# Side-chain replacements in a nanobody against Golgi-associated plant pathogenesis-related protein 1-like

The target is Golgi-associated plant pathogenesis-related protein 1-like isoform X1, from Acroporidae.

Target sequence: MHTLDTFLPLTAFIVFQRAFIGEATLSFKEQCLKWHNDYRSIHQAPTVTWNDAIAADAEVWATYLADNNVFEHATNLGQLDQGENLYLVSVQPTEPCTDATKAFYEEIKDYNFDQPGFSSKTGHFTQVVWKSTRQIGAANKTRADGQFVVVVRYSPPGNVNSGNYFKDNVLPSQDWQAPTDSGVAQISYKIASVVFSFVFSFVWL

Starting nanobody, numbered sequentially: QLQLVESGGGLVQAGGSMRLSCAASRNINFGLMGWHRQAPGKQRELVAKILNDATGYADSVKGRFTISRDNTKNTVYLQMNSLKVEDTAVYYCAALDLLSLKVYWGQGTQVTVSS

The two are predicted to dock like this:
């Protein structure tokens, strides 16, 4: 269900004048960062940042998957010290990394926080929120068969299946409280990378 | 979109028990759900929360209240035992949809604990 869409791709233009009345469309990189960091903040994981070299590694693999119509993890992840999440859909979504990251995170429904550990049913979720992961890079490609693939790479890698690594790196929600009022700017929920000066005055909820 | 409907409130004697229910209008089996309460003249406060198997409680209700969920019915429960007069409040169900990050509130149900 979460990997199948019944809608057609849409081309959306946001002209300069429309930016004054609405939020601009996120780039692929911005989609990846926003949704990883929003989910990570729920799970007490620090903000990740983008790394162009990691993204280049993701691009190499996305190209391989696309050229060969295959869907498989890279075999050199250990050598690169990277984790990998893969997403495949039959038609390109409007926001590919938004959709991929949400699909990865949806696996939380099967995760048991009292029995932390690896499972193929939850491995994408645990990598998204893996506390010690600091950087990501991602790429996407349309495959020769028309299907669309997203590759997300993570460094340091998550899903280290030994000792207490899952318990220490995949935390449940803590201290979350629903907002006490109807959407005023006093939201106690914060993006942890707080060194900013910016002109944006909106947080969309 | 998502609607939450609380039920089960009413009048109860101190020391008694009551169970609140919160029915969601759609599947929420991976959402963060919770119960908040607001006594007259006070701010709304978290009472209990649940995410999958992980639960959390306010100190004032630990050992007396239990949150649980039935994903087949899209329903979250708050079992309240050993009720005290200070538990008198309007109880609200809340949900954070973890895919959209939108927060939803129910309309509230009154719980009145008489001495």
């Amino acid at each position: 269900m979460h990997t199948l869409d019944t809608f057609l791709p849409l081309t959306a233009f946001i002209v300069f004048q429309r930016a004054f009345i609405g939020e601009a469309t996120l780039s692929f990189k911005e989609q990846c960062l926003k949704w990883h960091n929003d989910y990570r903040s729920i799970h007490q994981a620090p903000t990740v940042t983008w790394n162009d070299a990691i993204a280049a590694d993701a691009e190499v693999w996305a190209t391989y998957l696309a050229d060969n119509n295959v869907f498989e993890h890279a075999t050199n992840l250990g050598q690169l010290d990277q984790g990998e999440n893969l997403y495949l859909v039959s038609v390109q979504p409007t926001e590919p990394c938004t959709d991929a990251t949400k699909a990865f995170y949806e696996e939380i429904k099967d995760y048991n926080f009292d029995q932390p550990g690896f499972s193929s049913k939850t491995g994408h979720f645990t990598q998204v929120v893996w506390k010690s992961t600091r950087q990501i890079g991602a790429a996407n490609k349309t495959r020769a068969d028309g299907q669309f693939v997203v590759v997300v790479r993570y460094s340091p890698p998550g899903n280290v299946n030994s000792g207490n690594y899952f318990k220490d790196n995949v935390l449940p929600s803590q201290d979350w409280q629903a907002p006490t009022d109807s959407g005023v700017a006093q939201i106690s929920y914060k993006i942890a990378s707080v060194v900013f000066s910016f002109v944006f005055s909106f947080v969309w909820l | 979109q998502l609607q939450l409907v609380e039920s089960g409130g009413g009048l109860v004697q101190a020391g008694g028990s009551m169970r609140l229910s919160c029915a969601a209008s759609r599947n929420i089996n991976f959402g963060l759900m919770g119960w908040h309460r607001q006594a007259p003249g006070k701010q709304r406060e978290l009472v209990a929360k649940i995410l999958n198997d992980a639960t959390g409680y306010a100190d004032s209700v630990k050992g007396r209240f239990t949150i649980s969920r039935d994903n087949t019915k899209n329903t979250v429960y708050l079992q309240m035992n050993s009720l005290k007069v200070e538990d008198t409040a309007v109880y609200y169900c809340a949900a954070l949809d973890l895919l959209s990050l939108k927060v939803y509130w129910g309309q509230g149900t009154q719980v009145t604990v008489s001495s």

All structures and effects on binding here are computed predictions rather than measurements.

## Trial 1: Ala94 to Ser, Ser100 to Ile, Leu101 to Asn

With serine in place of Ala94, isoleucine in place of Ser100 and asparagine in place of Leu101, all in CDR3, the nanobody is predicted to bind less readily. Leu101 originally lies against the target's Trp35, Asp38, Tyr39 and Ile42, while the other two make little contact. Losing that packing is the likeliest cause, but the variant cannot be placed reliably. The starting design remains the baseline.

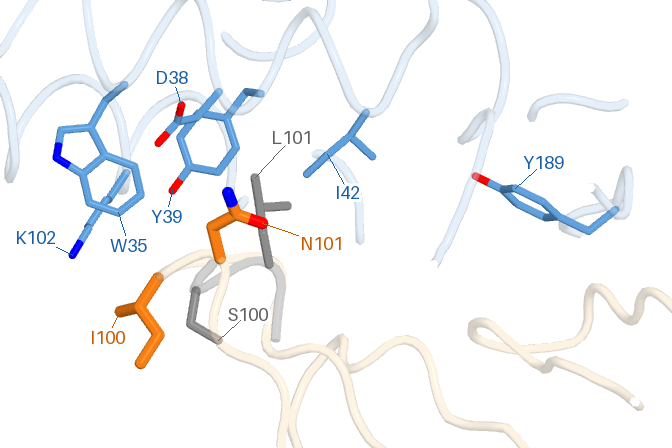
Positions 100 and 101 before (gray) and after (orange) replacement, with target residues including Trp35 and Tyr39 in blue. Only one of the repeated predictions is pictured each time, with dashes for its possible hydrogen bonds; the discussion ignores those that don't recur across predictions.

## Trial 2: Leu101 to Phe

On this prediction, phenylalanine in place of Leu101 would make binding weaker. No dependable pose emerges, but the rigid ring may fit the target's Trp35 to Ile42 helix less well than leucine, although both are hydrophobic.

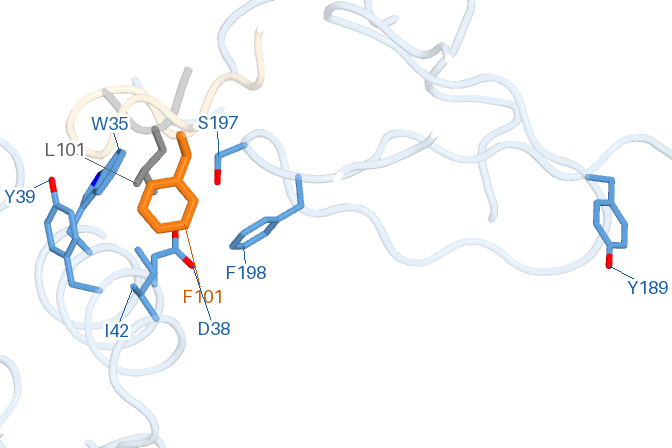
Phenylalanine replacing Leu101, with target Trp35, Asp38, Tyr39 and Ile42.

## Trial 3: Asn52 to Val

In this model, valine in place of Asn52 appears to improve binding. The CDR2 asparagine hydrogen-bonds to the backbone of target Ile108 and Tyr111 and touches Phe113; valine simply rests against Ile108 and Phe113. A compact nonpolar group seems worth more here than those bonds, even with a few contacts lost elsewhere. Val52 joins the baseline.

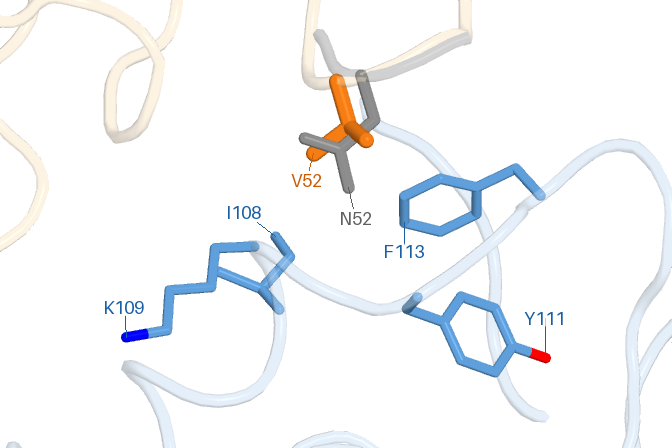
Valine replacing Asn52, with target Ile108, Tyr111 and Phe113.

## Trial 4: Asp53 to Glu, Thr55 to Ile, Leu96 to Phe

Given glutamate in place of Asp53, isoleucine in place of Thr55 and phenylalanine in place of Leu96, the nanobody is expected to bind far less readily. Asp53 hydrogen-bonds to the backbone of target Phe113 and Asp114, Leu96 meets Trp176, and Thr55 has no regular partner. Glutamate may be too long for those bonds, but with three changes and no reliable pose, the cause stays open.

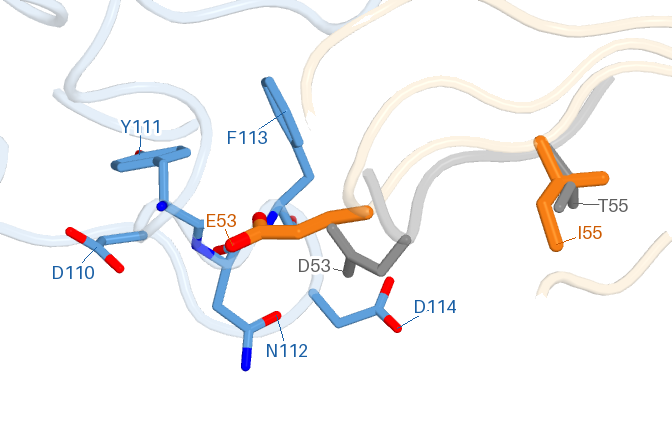
Glu53 and Ile55 overlaid on the earlier pose, with target Asn112, Phe113 and Asp114.

## Trial 5: Leu99 to Tyr

Tyrosine in place of Leu99 is predicted to make binding stronger. This CDR3 position keeps the baseline's backbone hydrogen bond to target Lys102, while its packing moves from Glu106 to Lys102, whose long aliphatic stem may suit a ring. The binder's Leu101 also picks up target Tyr39. Tyr99 is carried forward.

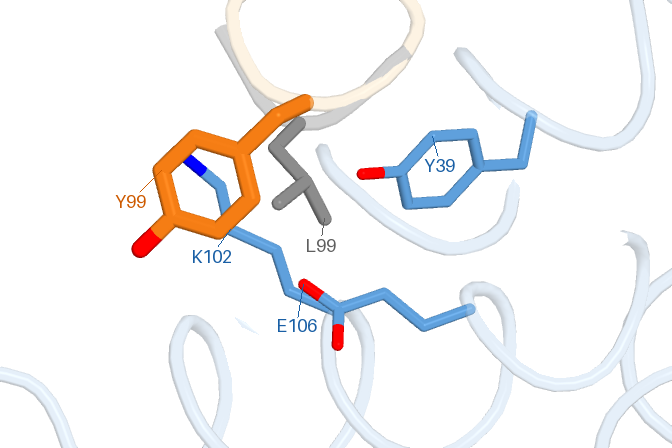
Tyrosine replacing Leu99, with target Tyr39, Lys102 and Glu106.

## Trial 6: Lys49 to Trp

As modelled, tryptophan in place of Lys49 leaves the nanobody much worse at binding. The CDR2 lysine hydrogen-bonds to the backbone of target Ser173 and Gln174. A bulky indole probably cannot reproduce that flexible polar reach, and the variant finds no convincing pose.

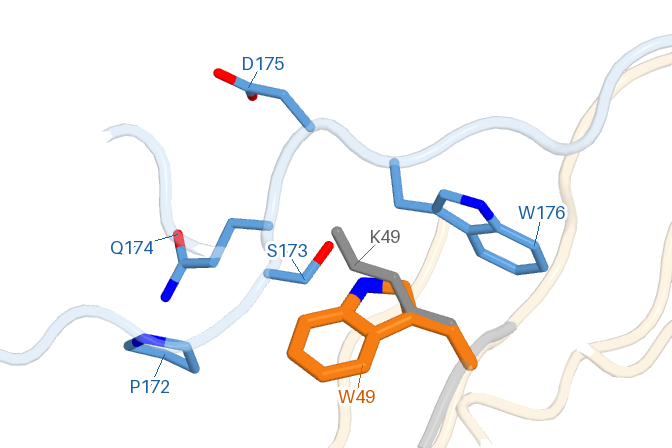
Trp49 overlaid on the earlier pose, with target Ser173, Gln174 and Asp175.

## Trial 7: Leu32 to Met, Leu51 to Phe, Leu101 to Lys

With methionine in place of Leu32, phenylalanine in place of Leu51 and lysine in place of Leu101, the nanobody is predicted to bind far less readily. All three leucines touch the target: Leu32 at Trp176, Leu51 at Ile108 and Ser173, and Leu101 at Trp35, Asp38 and Tyr39. Added bulk or charge could spoil this packing, but the new pose is too uncertain to say where.

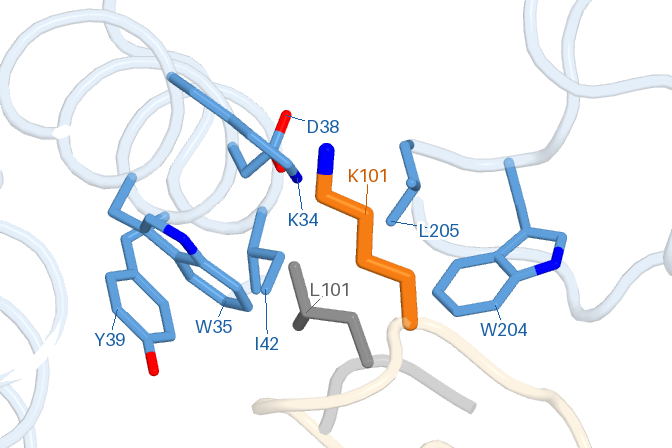
Lys101 overlaid on the earlier pose, with target Trp35, Asp38 and Tyr39.

## Trial 8: Phe30 to Met, Gly34 to Val, Tyr99 to Leu

On this prediction, methionine in place of Phe30, valine in place of Gly34 and leucine in place of Tyr99 would together strengthen binding. In CDR1, Met30 covers the same target residues as the baseline's phenylalanine (Tyr105, Glu106 and Ile108), and Val34 makes no lasting contact. Leu99 keeps the backbone bond to target Lys102 without the packing, and Leu101 loses target Tyr39. These contacts do not explain the gain. All three replacements enter the baseline.

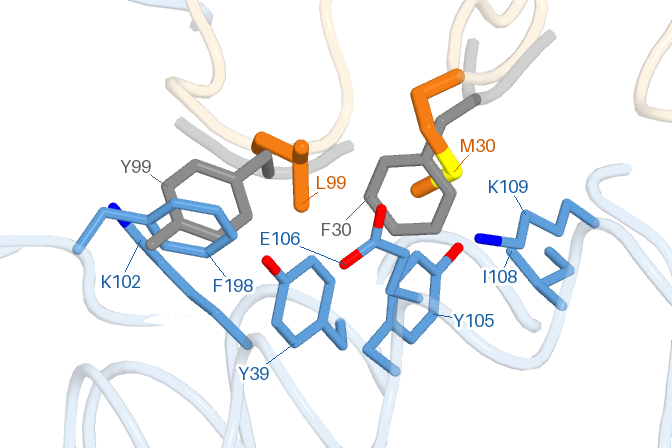
The Met30 and Leu99 replacements, with target Lys102, Tyr105, Glu106 and Ile108.

## Trial 9: Asp53 to Met

In this model, methionine in place of Asp53 appears to leave binding much poorer. Aspartate lies against target Asn112 and Phe113 and bonds to the backbone of Phe113 and Asp114, whereas methionine only grazes Asn112. The binder's Val52 loses Phe113 too. New contacts with target Asp175 and Trp176 apparently cannot compensate.

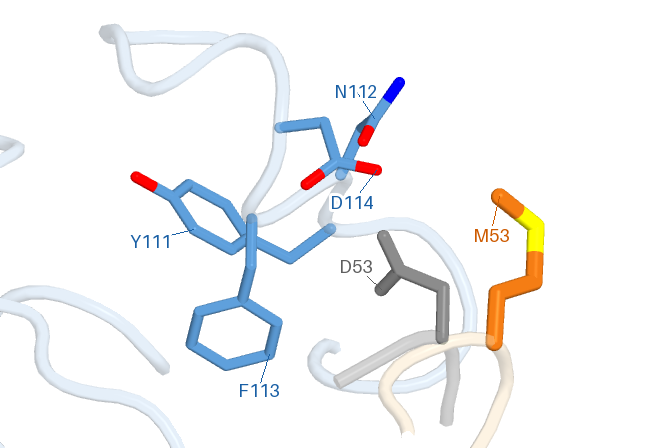
Methionine replacing Asp53, with target Asn112, Phe113 and Asp114.

## Trial 10: Leu98 to Ile

With isoleucine in place of Leu98, the nanobody is expected to bind far less readily. Both isomers make a backbone hydrogen bond to target Tyr39 and lean on Tyr105, but the binder moves and its Met30 loses Tyr105. Branching closer to the backbone may disturb how CDR3 sits.

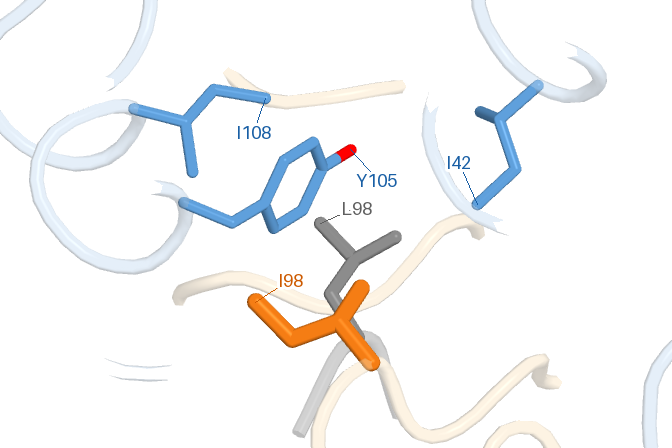
Isoleucine replacing Leu98, with target Ile42, Tyr105 and Ile108.

## Trial 11: Val52 to Trp, Asp53 to Phe, Ala54 to Gln

Tryptophan in place of Val52, phenylalanine in place of Asp53 and glutamine in place of Ala54 are predicted to make binding much weaker. The binder repositions, all three sites lose target Phe113, and the aspartate's hydrogen bonds disappear. Fresh contacts, including bonds from Gln54 to target Ser173, seem a poor exchange.

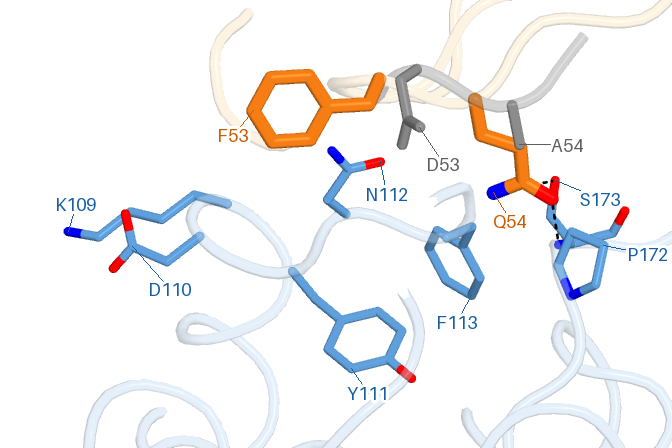
The Phe53 and Gln54 replacements, with target Tyr111, Asn112, Phe113 and Ser173.

## Trial 12: Val52 to Tyr

As modelled, tyrosine in place of Val52 leaves the nanobody far worse at binding. The ring keeps target Ile108 but trades Phe113 for Lys109, and in the altered pose the binder's Asp53 lets go of target Asn112 and Phe113. Bulk here probably levers the neighbouring residue away.

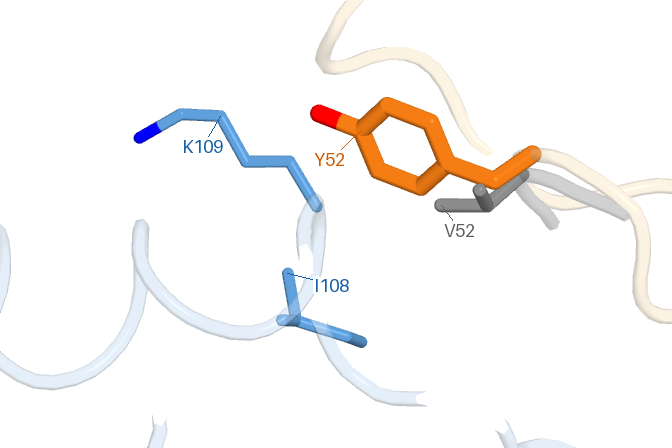
Tyrosine replacing Val52, with target Ile108 and Lys109 and the old binder overlaid on the new pose.

## Trial 13: Met30 to Asn

Given asparagine in place of Met30, the nanobody is predicted to bind much less readily. The pose changes, and packing across target Tyr105, Glu106 and Ile108 gives way to hydrogen bonding with the Lys109 backbone. A short amide seems unable to cover this helical surface.

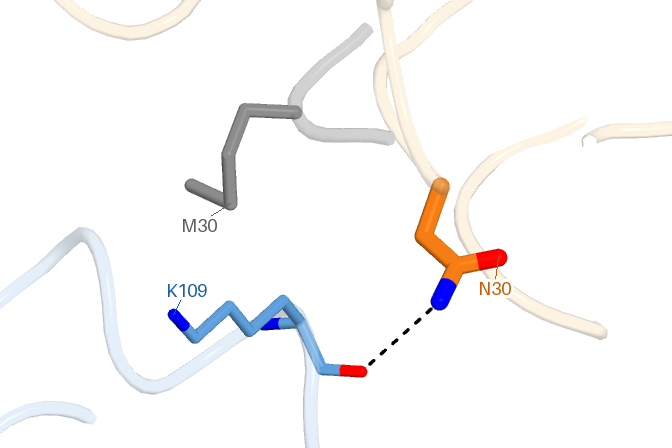
Asparagine replacing Met30, with target Lys109 and the old binder overlaid on the new pose.

## Trial 14: Leu101 to Asn

On this prediction, asparagine in place of Leu101, now alone, would make binding far weaker. Leucine sits against target Trp35 and Asp38, while the variant has no trustworthy pose. As the side chains are similar in shape, lost hydrophobicity is the likely cost.

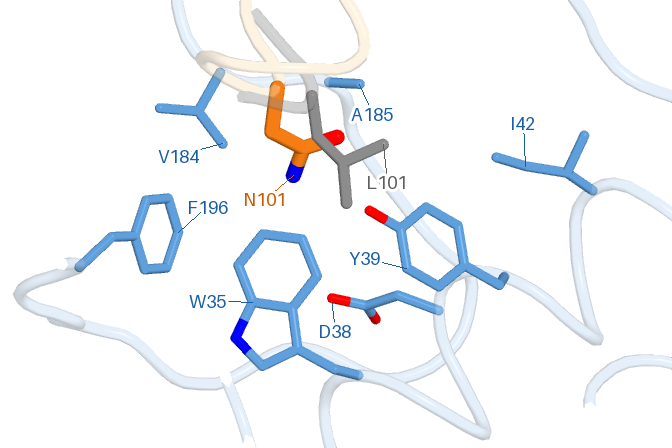
Asn101 overlaid on the earlier pose, with target Trp35 and Asp38.

## Trial 15: Met30 to Phe

In this model, phenylalanine back in place of Met30 appears to leave binding much worse. The ring now meets target Lys109 instead of Tyr105, Glu106 and Ile108. This reversal suggests that methionine contributes to the gain in trial 8, perhaps because its flexible chain follows the helix better.

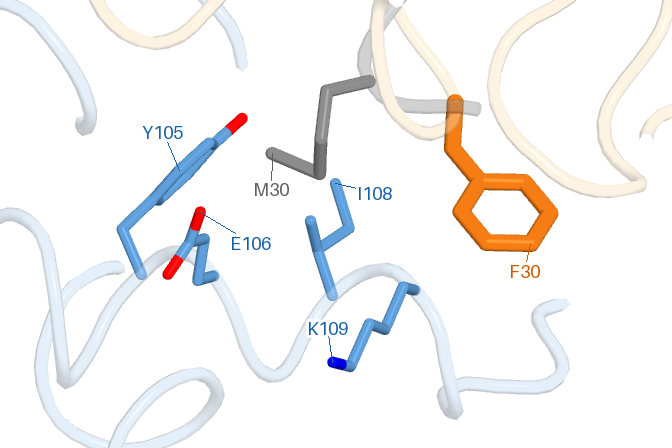
Phenylalanine replacing Met30, with target Tyr105, Glu106, Ile108 and Lys109.

## Trial 16: Val103 to Asn

With asparagine in place of Val103, the nanobody is expected to bind less readily. Neither residue touches the target consistently, so direct contacts offer no explanation. The binder does move, possibly through a change in CDR3 shape.

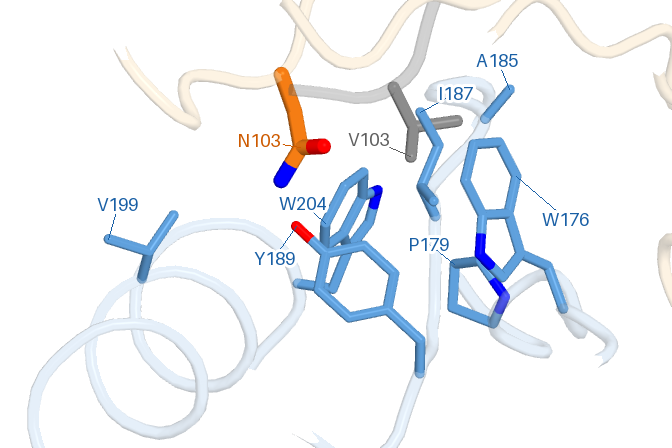
Asparagine replacing Val103, with target Trp176 and Pro179.

## Trial 17: Leu32 to Phe, Val52 to Trp, Lys102 to Ile

Phenylalanine in place of Leu32, tryptophan in place of Val52 and isoleucine in place of the binder's Lys102 are predicted to weaken binding greatly. Phe32 gains target Asp175 and Trp176, and position 102 stays clear of the target. Trp52 swaps target Phe113 for Lys109 in a displaced pose, which echoes trial 12, although its effect is not isolated.

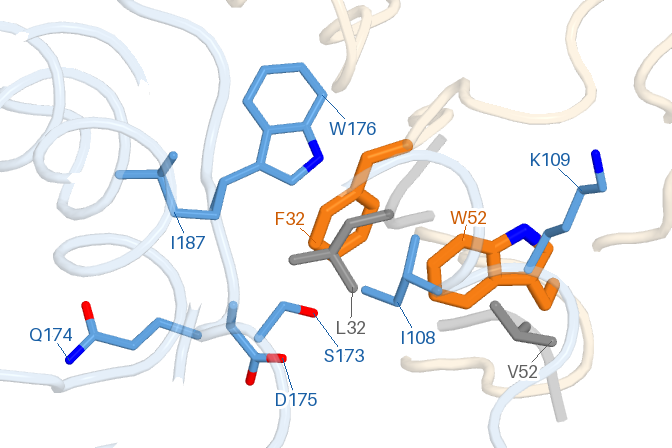
The Trp52 and Phe32 replacements, with target Ile108, Lys109, Asp175 and Trp176.

## Trial 18: Asp53 to Leu

As modelled, leucine in place of Asp53 leaves the nanobody worse at binding. Leucine retains none of the aspartate's contacts, and Val52 again loses target Phe113. Aspartate's hydrogen bonds apparently outweigh any repulsion from the target's nearby Asp114.

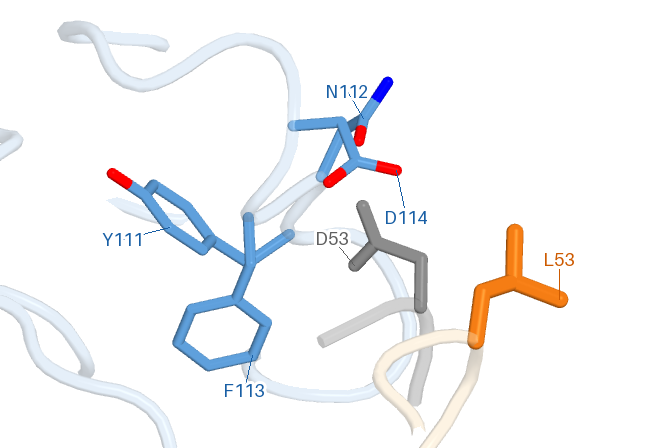
Leucine replacing Asp53, with target Asn112, Phe113 and Asp114.

## The final design and what the target wants

The best design comes from trial 8. It differs from the start by Met30, Val34 and Val52 and is predicted to bind far better, with moderate confidence in its interface.

Final sequence: QLQLVESGGGLVQAGGSMRLSCAASRNINMGLMVWHRQAPGKQRELVAKILVDATGYADSVKGRFTISRDNTKNTVYLQMNSLKVEDTAVYYCAALDLLSLKVYWGQGTQVTVSS

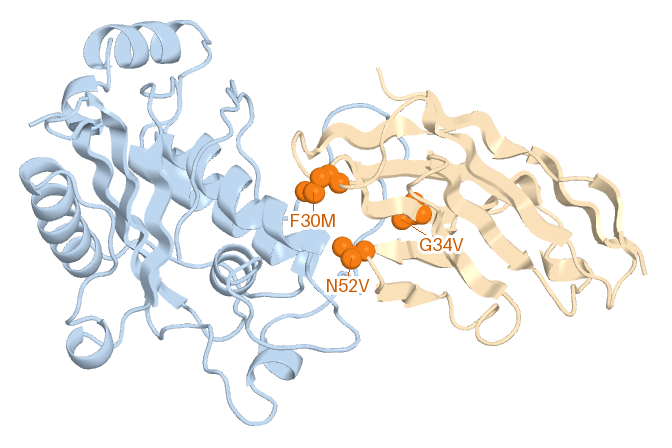
The final complex, with the target pale blue, the binder pale orange and the changed side chains as orange spheres.

Against the target's helices, the predictions favor nonaromatic hydrophobic side chains: Met30 on Tyr105, Glu106 and Ile108, Leu96 on Ile42, Leu98 on Tyr105, and Leu101 on Trp35 and Asp38. Backbone hydrogen bonds from binder positions 98 and 99 to target Tyr39 and Lys102 accompany this packing.

Along the target's loops, they favor compact Val52 and Ala54 against Phe113 and Leu51 against Ser173, with polar Asp53 and Lys49 bonding to the target's backbone. They disfavor aromatic rings at binder positions 30, 49, 52 and 101, asparagine at 30, 101 and 103, isoleucine at 98, and hydrophobic replacements for Asp53.